# Designing a minibinder against a Roadblock/LAMTOR2 domain, swap by swap

The target is a Roadblock/LAMTOR2 domain-containing protein from the bacterium *Litoreibacter roseus*. Roadblock-family domains are small folds of helices and beta strands, known from dynein light chains and from regulators of small GTPases.

Target sequence: MKIVEILDQIETAFPTCHTIAFADLSTKMVLCTSSSTDVRQEDLDKLCTTMTTALDGKIASLASAEPTVEAMVFGTENVTVYLRDGDELADGLCCVCSTDVDFGALMSSAREALSQIAAQP

The site has three kinds of surface. Its middle is a strand, E70 to F74, whose backbone is open to pairing with a strand from a partner. On one side lie helical stretches with small and greasy residues: T50, T53 and A54, then I59, A60, L62 and A63. On the other side another helix offers F103, G104, M107 and R111, next to a loop that carries T99 and D100. Charge is scattered throughout, with K46, K58 and R111 positive and E66, E70 and D100 negative.

The binder is a 68-residue minibinder. Its third strand pairs with the target's strand, its first two strands and a long loop face the I59 to A63 side, and its two helices cover F74, T76, D100 and F103.

Starting design: VRFPPNARLIFEDPPADEAEFRGYELVFRSRSGRFTIVYFSREAFEEFERTRPEVLRRVLAYIAAEAQ

This is the structural model for those sequences.
């Protein structure tokens, strides 16, 4: 299954998610977006930085020895979820959805998507 | 709405490329052992408190379901 098809499954399950992107966090490059994601390249260029800022978090200094792998960022109209996984935690996933989305179901689907991507030959 | 004790308010003016993280942050450890961070912009938190408190309740329910 192609990565874009894995991302599109999230969009099908959660229609209020209008931006879904998979990135290589080691190179800070967005590698794939879902079929209906419509964002400008300048916004994609910011995505990896924003994702790593959220996940590496200034608050990671709260004496955690374990890396943060999930973040949720709430704006007034949207929630953005960031996940990382894979070797060196280099596989990044971002979903931007309305605040009406089922957070638990979304996070479970996002985790599954990263697992499926990691299983690609 | 009452946040967990490890939540804290951040009012610093971050650089422009981090402006969306100005506000509140909560850190919790999920039952699976993963650390998870939740951020609210100040504007979002104030709007939710005033006019959409159900969003905050749903976030707290999610945290309660996921936290140890």
């Amino acid at each position: 299954m192609k990565i874009v098809e894995i991302l599109d499954q999230i969009e099908t399950a959660f229609p209020t998610c209008h931006t879904i992107a998979f990135a290589d966090l080691s190179t800070k490059m967005v590698l794939c977006t879902s079929s209906s994601t419509d964002v400008r390249q300048e916004d994609l260029d910011k995505l990896c930085t924003t994702m790593t800022t959220a996940l590496d978090g200034k608050i990671a200094s709260l004496a955690s020895a374990e890396p943060t792998v999930e973040a949720m960022v709430f704006g007034t109209e949207n929630v953005t979820v960031y996940l990382r996984d894979g070797d060196e935690l280099a596989d990044g996933l971002c979903c931007v959805c309305s605040t009406d989305v089922d957070f638990g179901a979304l996070m479970s689907s996002a985790r599954e998507a990263l697992s499926q991507i990691a299983a690609q030959p | 709405v009452r946040f967990p004790p490890n939540a804290r308010l951040i009012f610093e003016d971050p650089p422009a490329d981090e402006a969306e993280f100005r506000g509140y942050e909560l850190v919790f450890r999920s039952r699976s052992g993963r650390f998870t961070i939740v951020y609210f912009s100040r504007e979002a938190f104030e709007e939710f408190e005033r006019t959409r408190p159900e969003v905050l309740r749903r976030v707290l329910a999610y945290i309660a379901a996921e936290a140890q």

Structures and outcomes alike are computed, not measured: each ranking is a prediction that rests on how well a modelled interface scores. Each round makes one or two swaps in the best design so far, called the template, and compares the result with it.

## Round 1: V to Y at position 27, R to I at position 52

With these two swaps together, the design ranks far worse than the template, which stays as it was. In the template, V27 on the binder's second strand packs against the target's L62. R52, in a loop, forms a salt bridge with D100 and hydrogen bonds with T99 and the backbone of T76. The model places neither new side chain with confidence, so their contacts can't be read. Isoleucine has no charge to offer D100, which probably accounts for part of the drop, though the swaps aren't separated here.

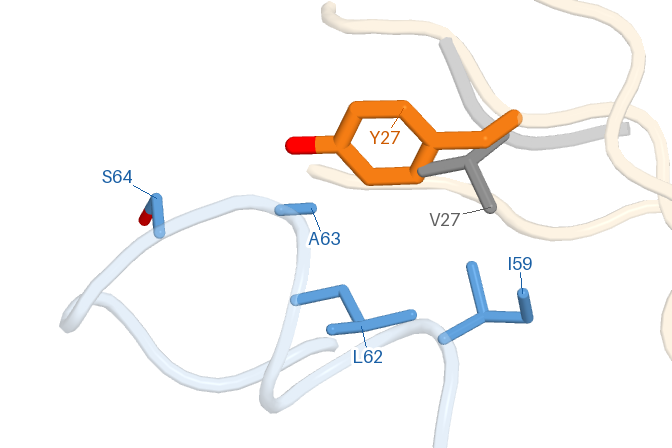
V to Y at position 27, with the old side chain in gray, the new one in orange and the target's I59, L62, A63 and S64 in blue. Dashes in these pictures mark polar contacts in a single prediction; only those that persist from model to model count as bonds in the text.

## Round 2: V to Y at position 27, S to I at position 41

This pair ranks about level with the template, and neither swap is kept. Y27 now packs on the target's I59 and A63 instead of L62. Position 41, at the end of the third strand, keeps its backbone pairing with F74, which comes from the binder's backbone and so can outlast a change of side chain. Nearby, E47 and F48 on the first helix lose their packing on T76. Tyrosine at 27 is in both rounds so far, and only the one that also changed R52 collapsed.

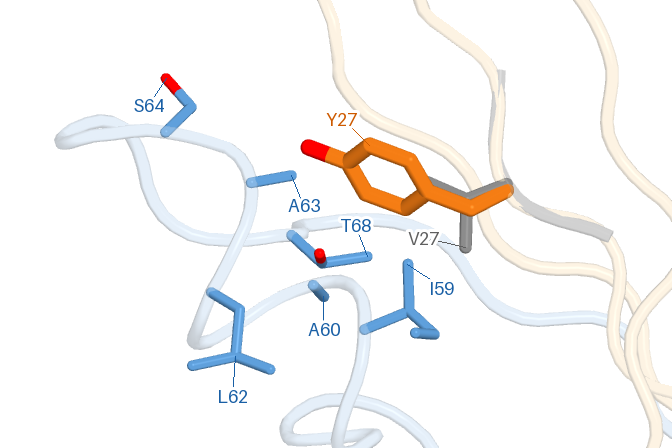
V to Y at position 27 in its second pairing, near the target's I59, A60, L62, A63, S64 and T68.

## Round 3: T to H at position 36, E to Y at position 47

The result is another near tie in predicted binding, and the template doesn't change. T36 sits mid-strand, where its side chain hydrogen-bonds to the target's E70 and packs on it. H36 does the same, plausibly because histidine is also polar. On the first helix, Y47 still packs on T76, as E47 did. The losses are elsewhere: E18 leaves T53, and R52 drops its bond to the backbone of T76.

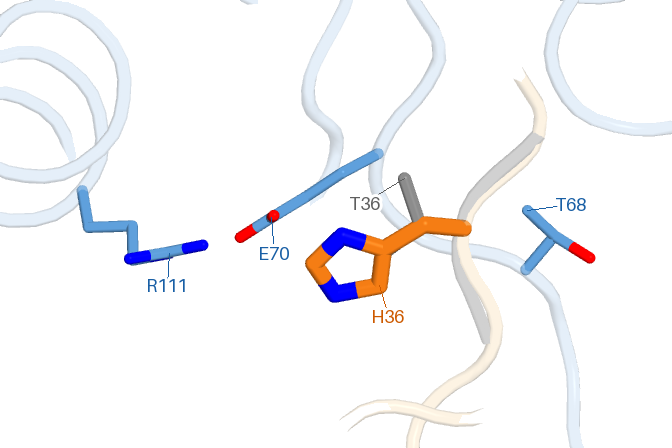
T to H at position 36, with the target's T68, E70 and R111.

## Round 4: T to S at position 36, A to L at position 44

Together these swaps make a better predicted binder, and both are carried forward. S36 keeps the hydrogen bond to E70 and the packing on it. A44, at the start of the first helix, touches G75 and T76; L44 holds both and adds F74, as a larger, greasier side chain can. The binder's long loop also gains contacts with I59, K58 and G57. In exchange, V27 leaves L62, E47 leaves T76, and S41 loses its backbone pairing with F74. The round can't say which swap matters more.

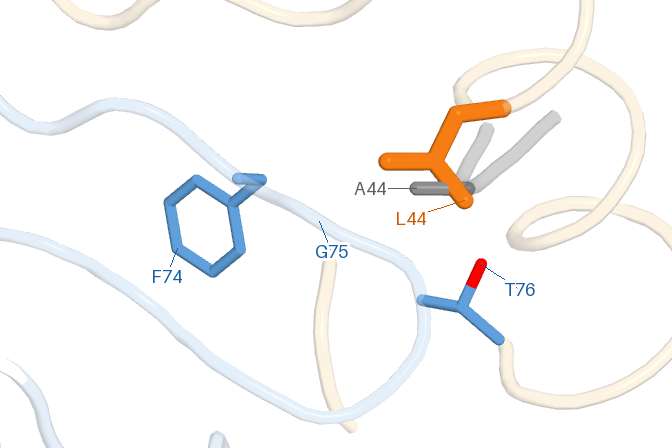
A to L at position 44, beside the target's F74, G75 and T76.

## Round 5: F to P at position 35, V to I at position 59

The new design ranks worse, so S36 and L44 remain in the template without these additions. F35, on the third strand, packs on the target's S64 and E66 and pairs through its backbone with V69. P35 packs on E66 and P67 and pairs with both V69 and E70. On the second helix, the binder's I59 keeps valine's contacts with F74 and F103. Neither site explains the drop. The loop does lose P14's contact with the target's I59, P15's with K58 and E18's with T53, which may contribute.

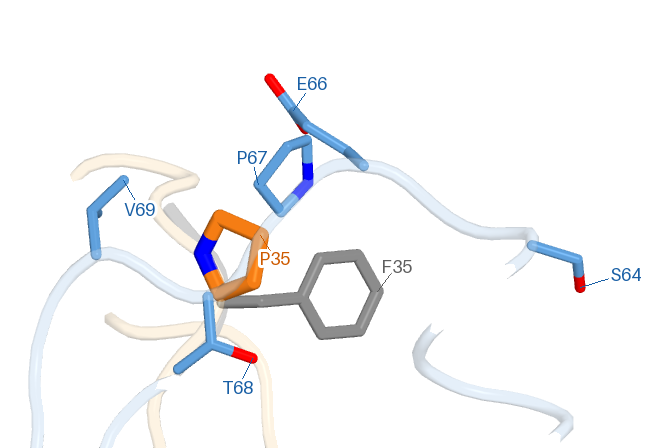
F to P at position 35, with the target's S64, E66, P67, T68 and V69.

## Round 6: L to A at position 44, R to N at position 52

This is a poorer predicted binder than the template, and neither swap is kept. A44 still touches G75 and T76 but no longer reaches F74. N52 makes no lasting contact, so the hydrogen bond to T99 and the salt bridge to D100 both go. Asparagine is shorter than arginine and uncharged, so it can't replace that salt bridge. This is the second losing round in which R52 is replaced, though each time another swap came with it.

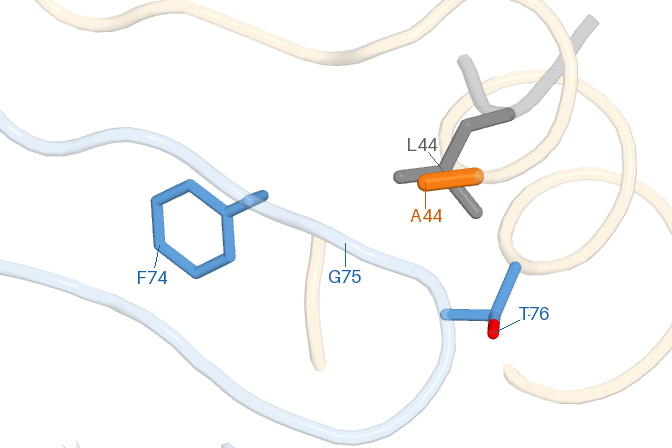
L to A at position 44, with the target's F74, G75 and T76.

## Round 7: Y to I at position 39, E to W at position 66

The pair ranks worse, and the template stands. Y39, in the middle of the third strand, packs on A54, I59 and V73, and its side chain hydrogen-bonds to the backbone of A54. I39 keeps the strand's backbone pairing with M72 and F74, but of the packing only V73 is left. On the second helix, the binder's E66 forms a salt bridge with R111 while sitting near the like-charged E70. W66 merely grazes E70, and having no charge it can't pair with R111, a likely cost.

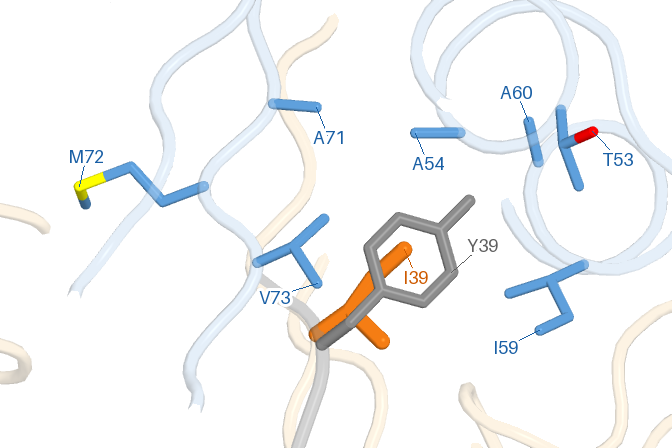
Y to I at position 39, among the target's T53, A54, I59, A60, A71, M72 and V73.

## Round 8: F to Y at position 40, Y to V at position 62

Predicted binding is worse again, and both swaps are dropped. F40 packs on the target's F74, whereas Y40 finds no stable partner. Y62, on the second helix, lies against M72, F103, G104 and M107 and hydrogen-bonds to R111; V62 keeps only F103. Valine is smaller and has neither ring nor polar group, which fits the lost contacts. P14 and E25 also let go of I59, and V27 of A63.

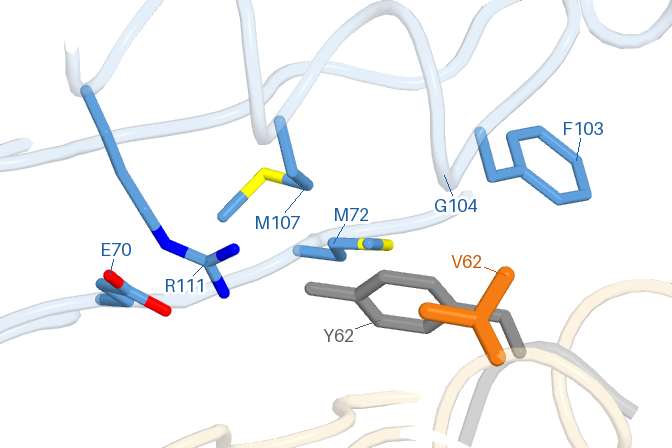
Y to V at position 62, with the target's E70, M72, F103, G104, M107 and R111.

## Round 9: E to H at position 25, F to P at position 35

This combination ranks better than the template, and both swaps are carried forward. H25, on the second strand, packs on the target's I59 just as E25 did. P35 gives up S64 and E66 for P67, and its backbone pairs with E70 as well as V69. Around it, R34 gains packing on E70, I37 on A63 and Y39 on A71, while E18 and R58 each lose a hydrogen bond to the target's backbone. Proline at 35 was in a losing pair in round 5, so its value seems to depend on what accompanies it, and the contacts don't show which swap helps here.

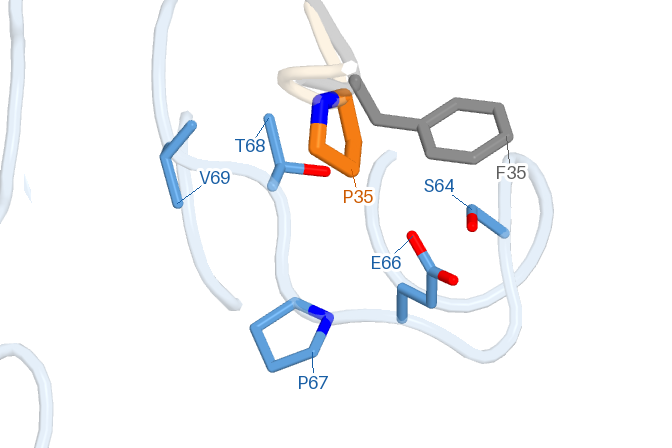
F to P at position 35 in its second pairing, with the target's S64, E66, P67, T68 and V69.

## Round 10: P to R at position 15, F to V at position 21

Little changes in the ranking, and the template is kept. Both residues sit in the binder's long loop. P15 packs on K58, while R15 has no firm contact, unsurprising for a positive side chain facing a positive lysine. F21 packs on T50, T53, A54 and V73, and V21 reaches none of them. E12 and E18 lose contacts too, and I37 gains I59. Why so much lost contact costs so little isn't clear from the model.

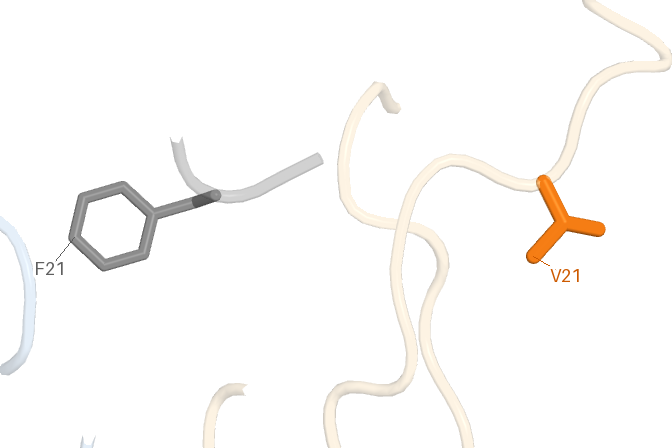
F to V at position 21, with the old binder laid onto the new pose and no target residue close enough to be drawn.

## Round 11: E to W at position 12, E to R at position 20

These two loop swaps leave the design about even with the template, so they aren't adopted. E12 packs on I59 and L62, and W12, with its large aromatic side chain, adds K58. E20 only brushes T50; R20 brushes T50 and T53. Elsewhere I37 gains I59 and R58 regains a bond to the backbone of D100, but P15 leaves K58 and E18 leaves T53 and G57. The gains and losses may roughly cancel.

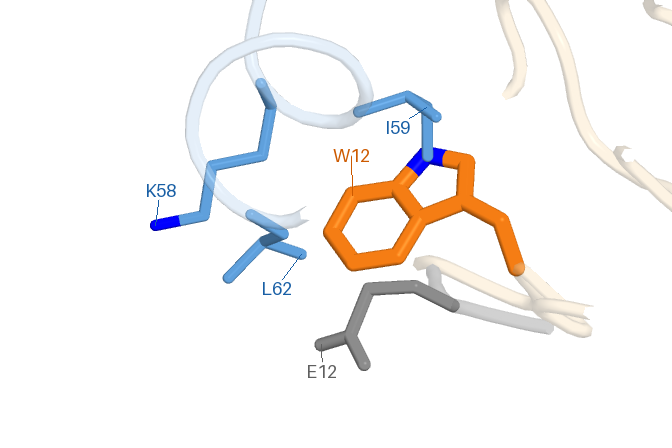
E to W at position 12, near the target's K58, I59 and L62.

## Round 12: I to L at position 37, Y to R at position 39

Here too the outcome is close to a tie, and the template stays. Both residues are on the third strand. L37 keeps A60 and T68, trades A63 for A71, and holds its backbone pairing with E70 and M72, as might be expected from a greasy residue of the same size. R39 keeps its backbone pairing with M72 and F74 and its packing on V73. It loses A54, I59 and A71, along with the hydrogen bond to A54's backbone.

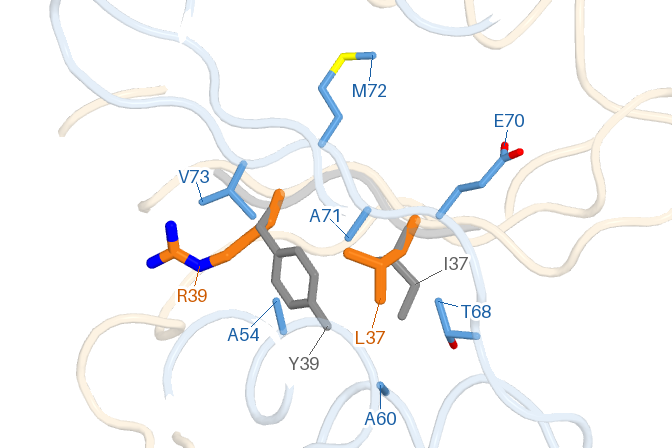
I to L at position 37 and Y to R at position 39, with the target's A54, A60, T68, E70, A71, M72 and V73.

## Round 13: Y to P at position 39

Made alone, this swap ranks worse, and Y39 stays. P39 still packs on V73, but the backbone pairing with M72 and F74 is gone, together with the hydrogen bond to A54. Next door, R34 loses its salt bridge with E70. F48 gains F74 and G75, evidently not enough to compensate. The broken strand pairing is the likeliest cause.

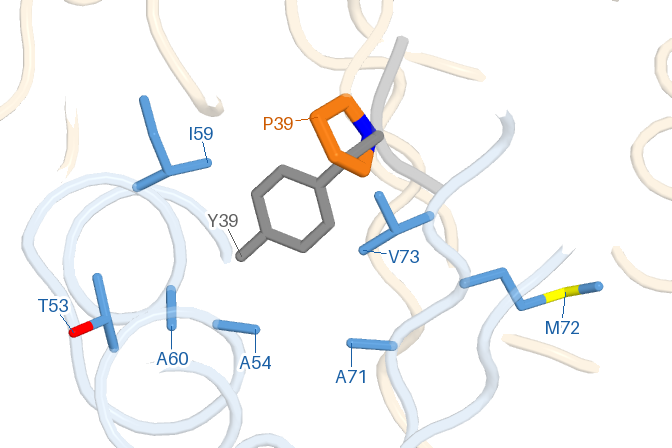
Y to P at position 39, with the target's T53, A54, I59, A60, A71, M72 and V73.

## Round 14: Y to T at position 39

Also made alone, this swap gives a better predicted binder, and T39 joins the template. Threonine keeps the backbone pairing with M72 and F74 and the packing on V73. It gives up tyrosine's contacts with A54, I59 and A71. F48 gains F74, while F21 leaves V73 and Y62 loses its hydrogen bond to R111. The contacts don't account for the gain: R39 kept much the same ones in round 12 and only tied, in company with another swap.

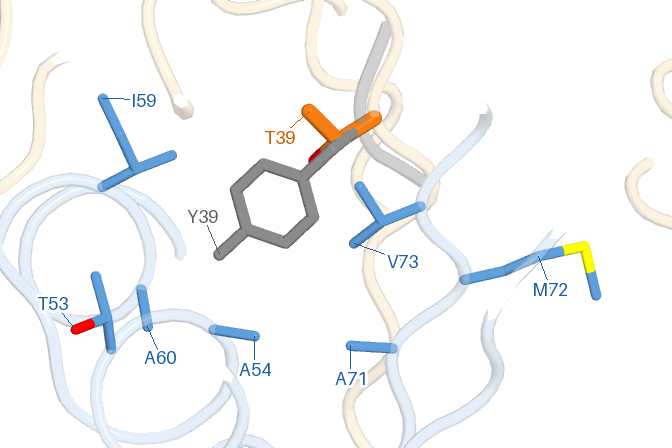
Y to T at position 39, with the target's T53, A54, I59, A60, A71, M72 and V73.

## Round 15: F to V at position 21, P to S at position 35

The design ranks worse with this pair, and the template holds. V21 keeps T53 and A54 but loses T50. S35 preserves the backbone pairing with V69 and E70 yet no longer packs on P67, in line with serine being small and polar. Farther off, R29 loses its salt bridge with the target's E66, while Y62 regains its hydrogen bond to R111. Either swap could be to blame.

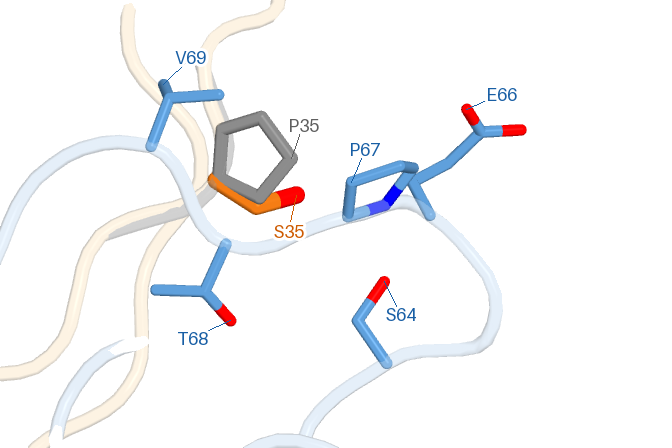
P to S at position 35, with the target's S64, E66, P67, T68 and V69.

## Round 16: P to M at position 35, Y to T at position 62

This pair falls far below the template in the predicted ranking, and neither swap survives. M35 keeps the backbone pairing but packs on S64 rather than P67. T62 touches only F103, where Y62 also covered M72, G104 and M107. V55 loses F74 and T99 as well. Threonine is much smaller than tyrosine and has no ring, so the uncovered helix is a reasonable suspect, but the swaps were made together.

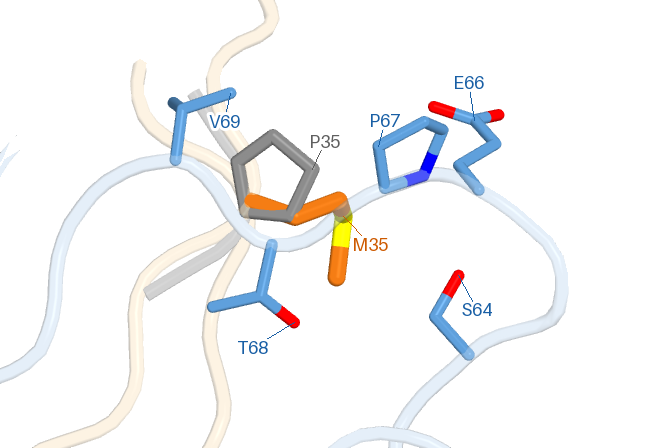
P to M at position 35, with the target's S64, E66, P67, T68 and V69.

## Round 17: E to D at position 12, E to F at position 18

Predicted binding drops, and both glutamates stay. D12 gains a salt bridge with K58 but loses its packing on L62. E18 packs on T53 and G57, and its side chain hydrogen-bonds to the backbone of K58; F18 makes no dependable contact. Phenylalanine's side chain is nonpolar and can't form that bond, which may outweigh the new salt bridge.

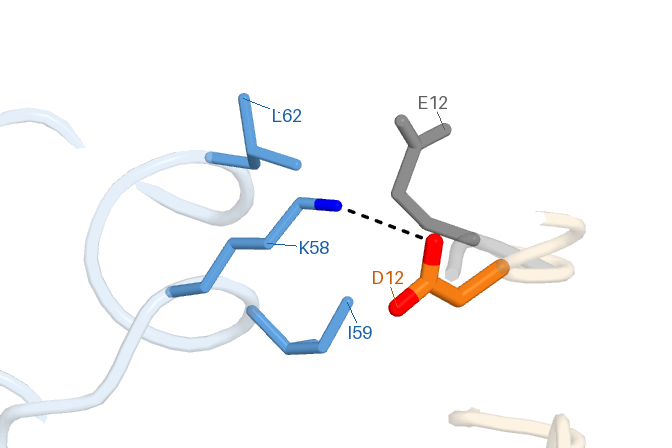
E to D at position 12, with the target's K58, I59 and L62.

## Round 18: S to A at position 36, L to A at position 44

The design ranks better with both swaps, and both are carried forward, which returns position 44 to its starting alanine. A36 packs on E70 but, lacking a polar group, loses the hydrogen bond. A44 gives up F74 and touches G75 and T76. P35 gains S64 and E66, and S41 recovers its backbone pairing with F74. R34 loses its salt bridge with E70 but also moves away from the like-charged R111. The contacts point both ways and don't single out a cause.

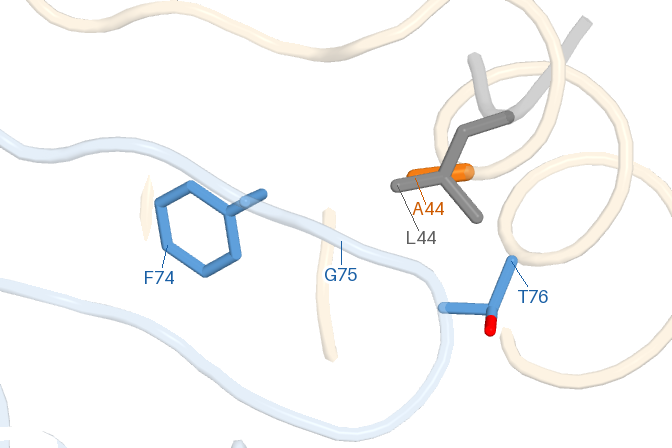
L to A at position 44, with the target's F74, G75 and T76.

## Round 19: F to L at position 48

Tried alone, this swap makes no real difference to the ranking, and F48 is retained. The residue sits on the first helix, packed on F74 and T76. L48 keeps F74 and loses T76. P35 gains backbone pairing with E70 as S41 loses its own with F74. Leucine is still greasy enough for F74, which fits the tie.

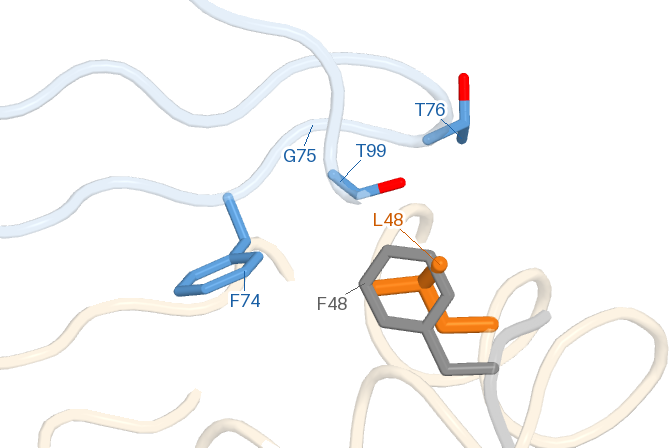
F to L at position 48, with the target's F74, G75, T76 and T99.

## The best design

The best design is the template from round 18. It differs from the start by H25, P35, A36 and T39, and it ranks far better in the predictions.

Final design: VRFPPNARLIFEDPPADEAEFRGYHLVFRSRSGRPAIVTFSREAFEEFERTRPEVLRRVLAYIAAEAQ

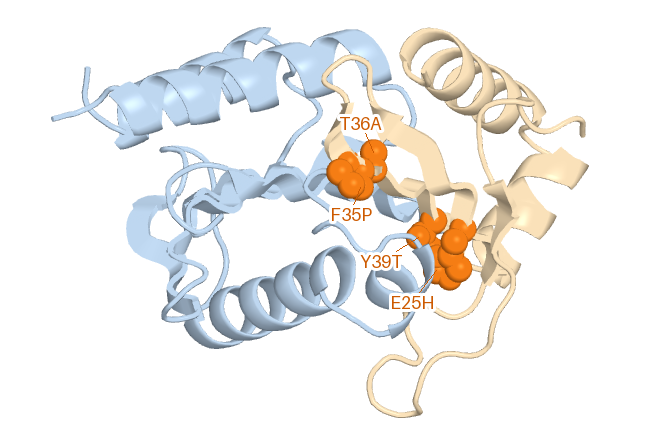
The whole modelled complex, with the target in pale blue, the binder in pale orange and the side chains that differ from the start as orange spheres.

## What this target wants from a binder

The predictions favor a binder strand that pairs along the target's strand from V69 to F74. Position 39 is the clearest case, since two swaps there were tested alone: threonine kept the pairing and ranked better, while proline broke it and ranked worse. At position 35 proline keeps the pairing. It appears in one losing and one winning pair, and replacing it with serine or methionine went badly, each time alongside another swap. At position 36, small residues fit: serine and alanine each arrived in a winning pair, so the hydrogen bond to E70 looks dispensable.

On the helix side, position 62 seems to want a tyrosine broad enough to cover M72, F103, G104 and M107. Valine and threonine were both in losing pairs. Position 52 seems to want arginine's positive charge facing D100, as isoleucine and asparagine also lost in company. Position 48 needs something greasy against F74, and leucine does about as well as phenylalanine.

Other positions are less settled. Glutamate looks sensible at 18, near the backbone of K58, and at 66, facing R111, but each was tested only once, in a pair. Position 44 accepts either alanine or leucine, and position 21 gives no clear verdict on valine.

What to avoid, as far as the predictions go, is proline at 39, small side chains at 62 and the loss of positive charge at 52. Contacts alone are an imperfect guide: the threonine at 39 ranked better while touching less of the target.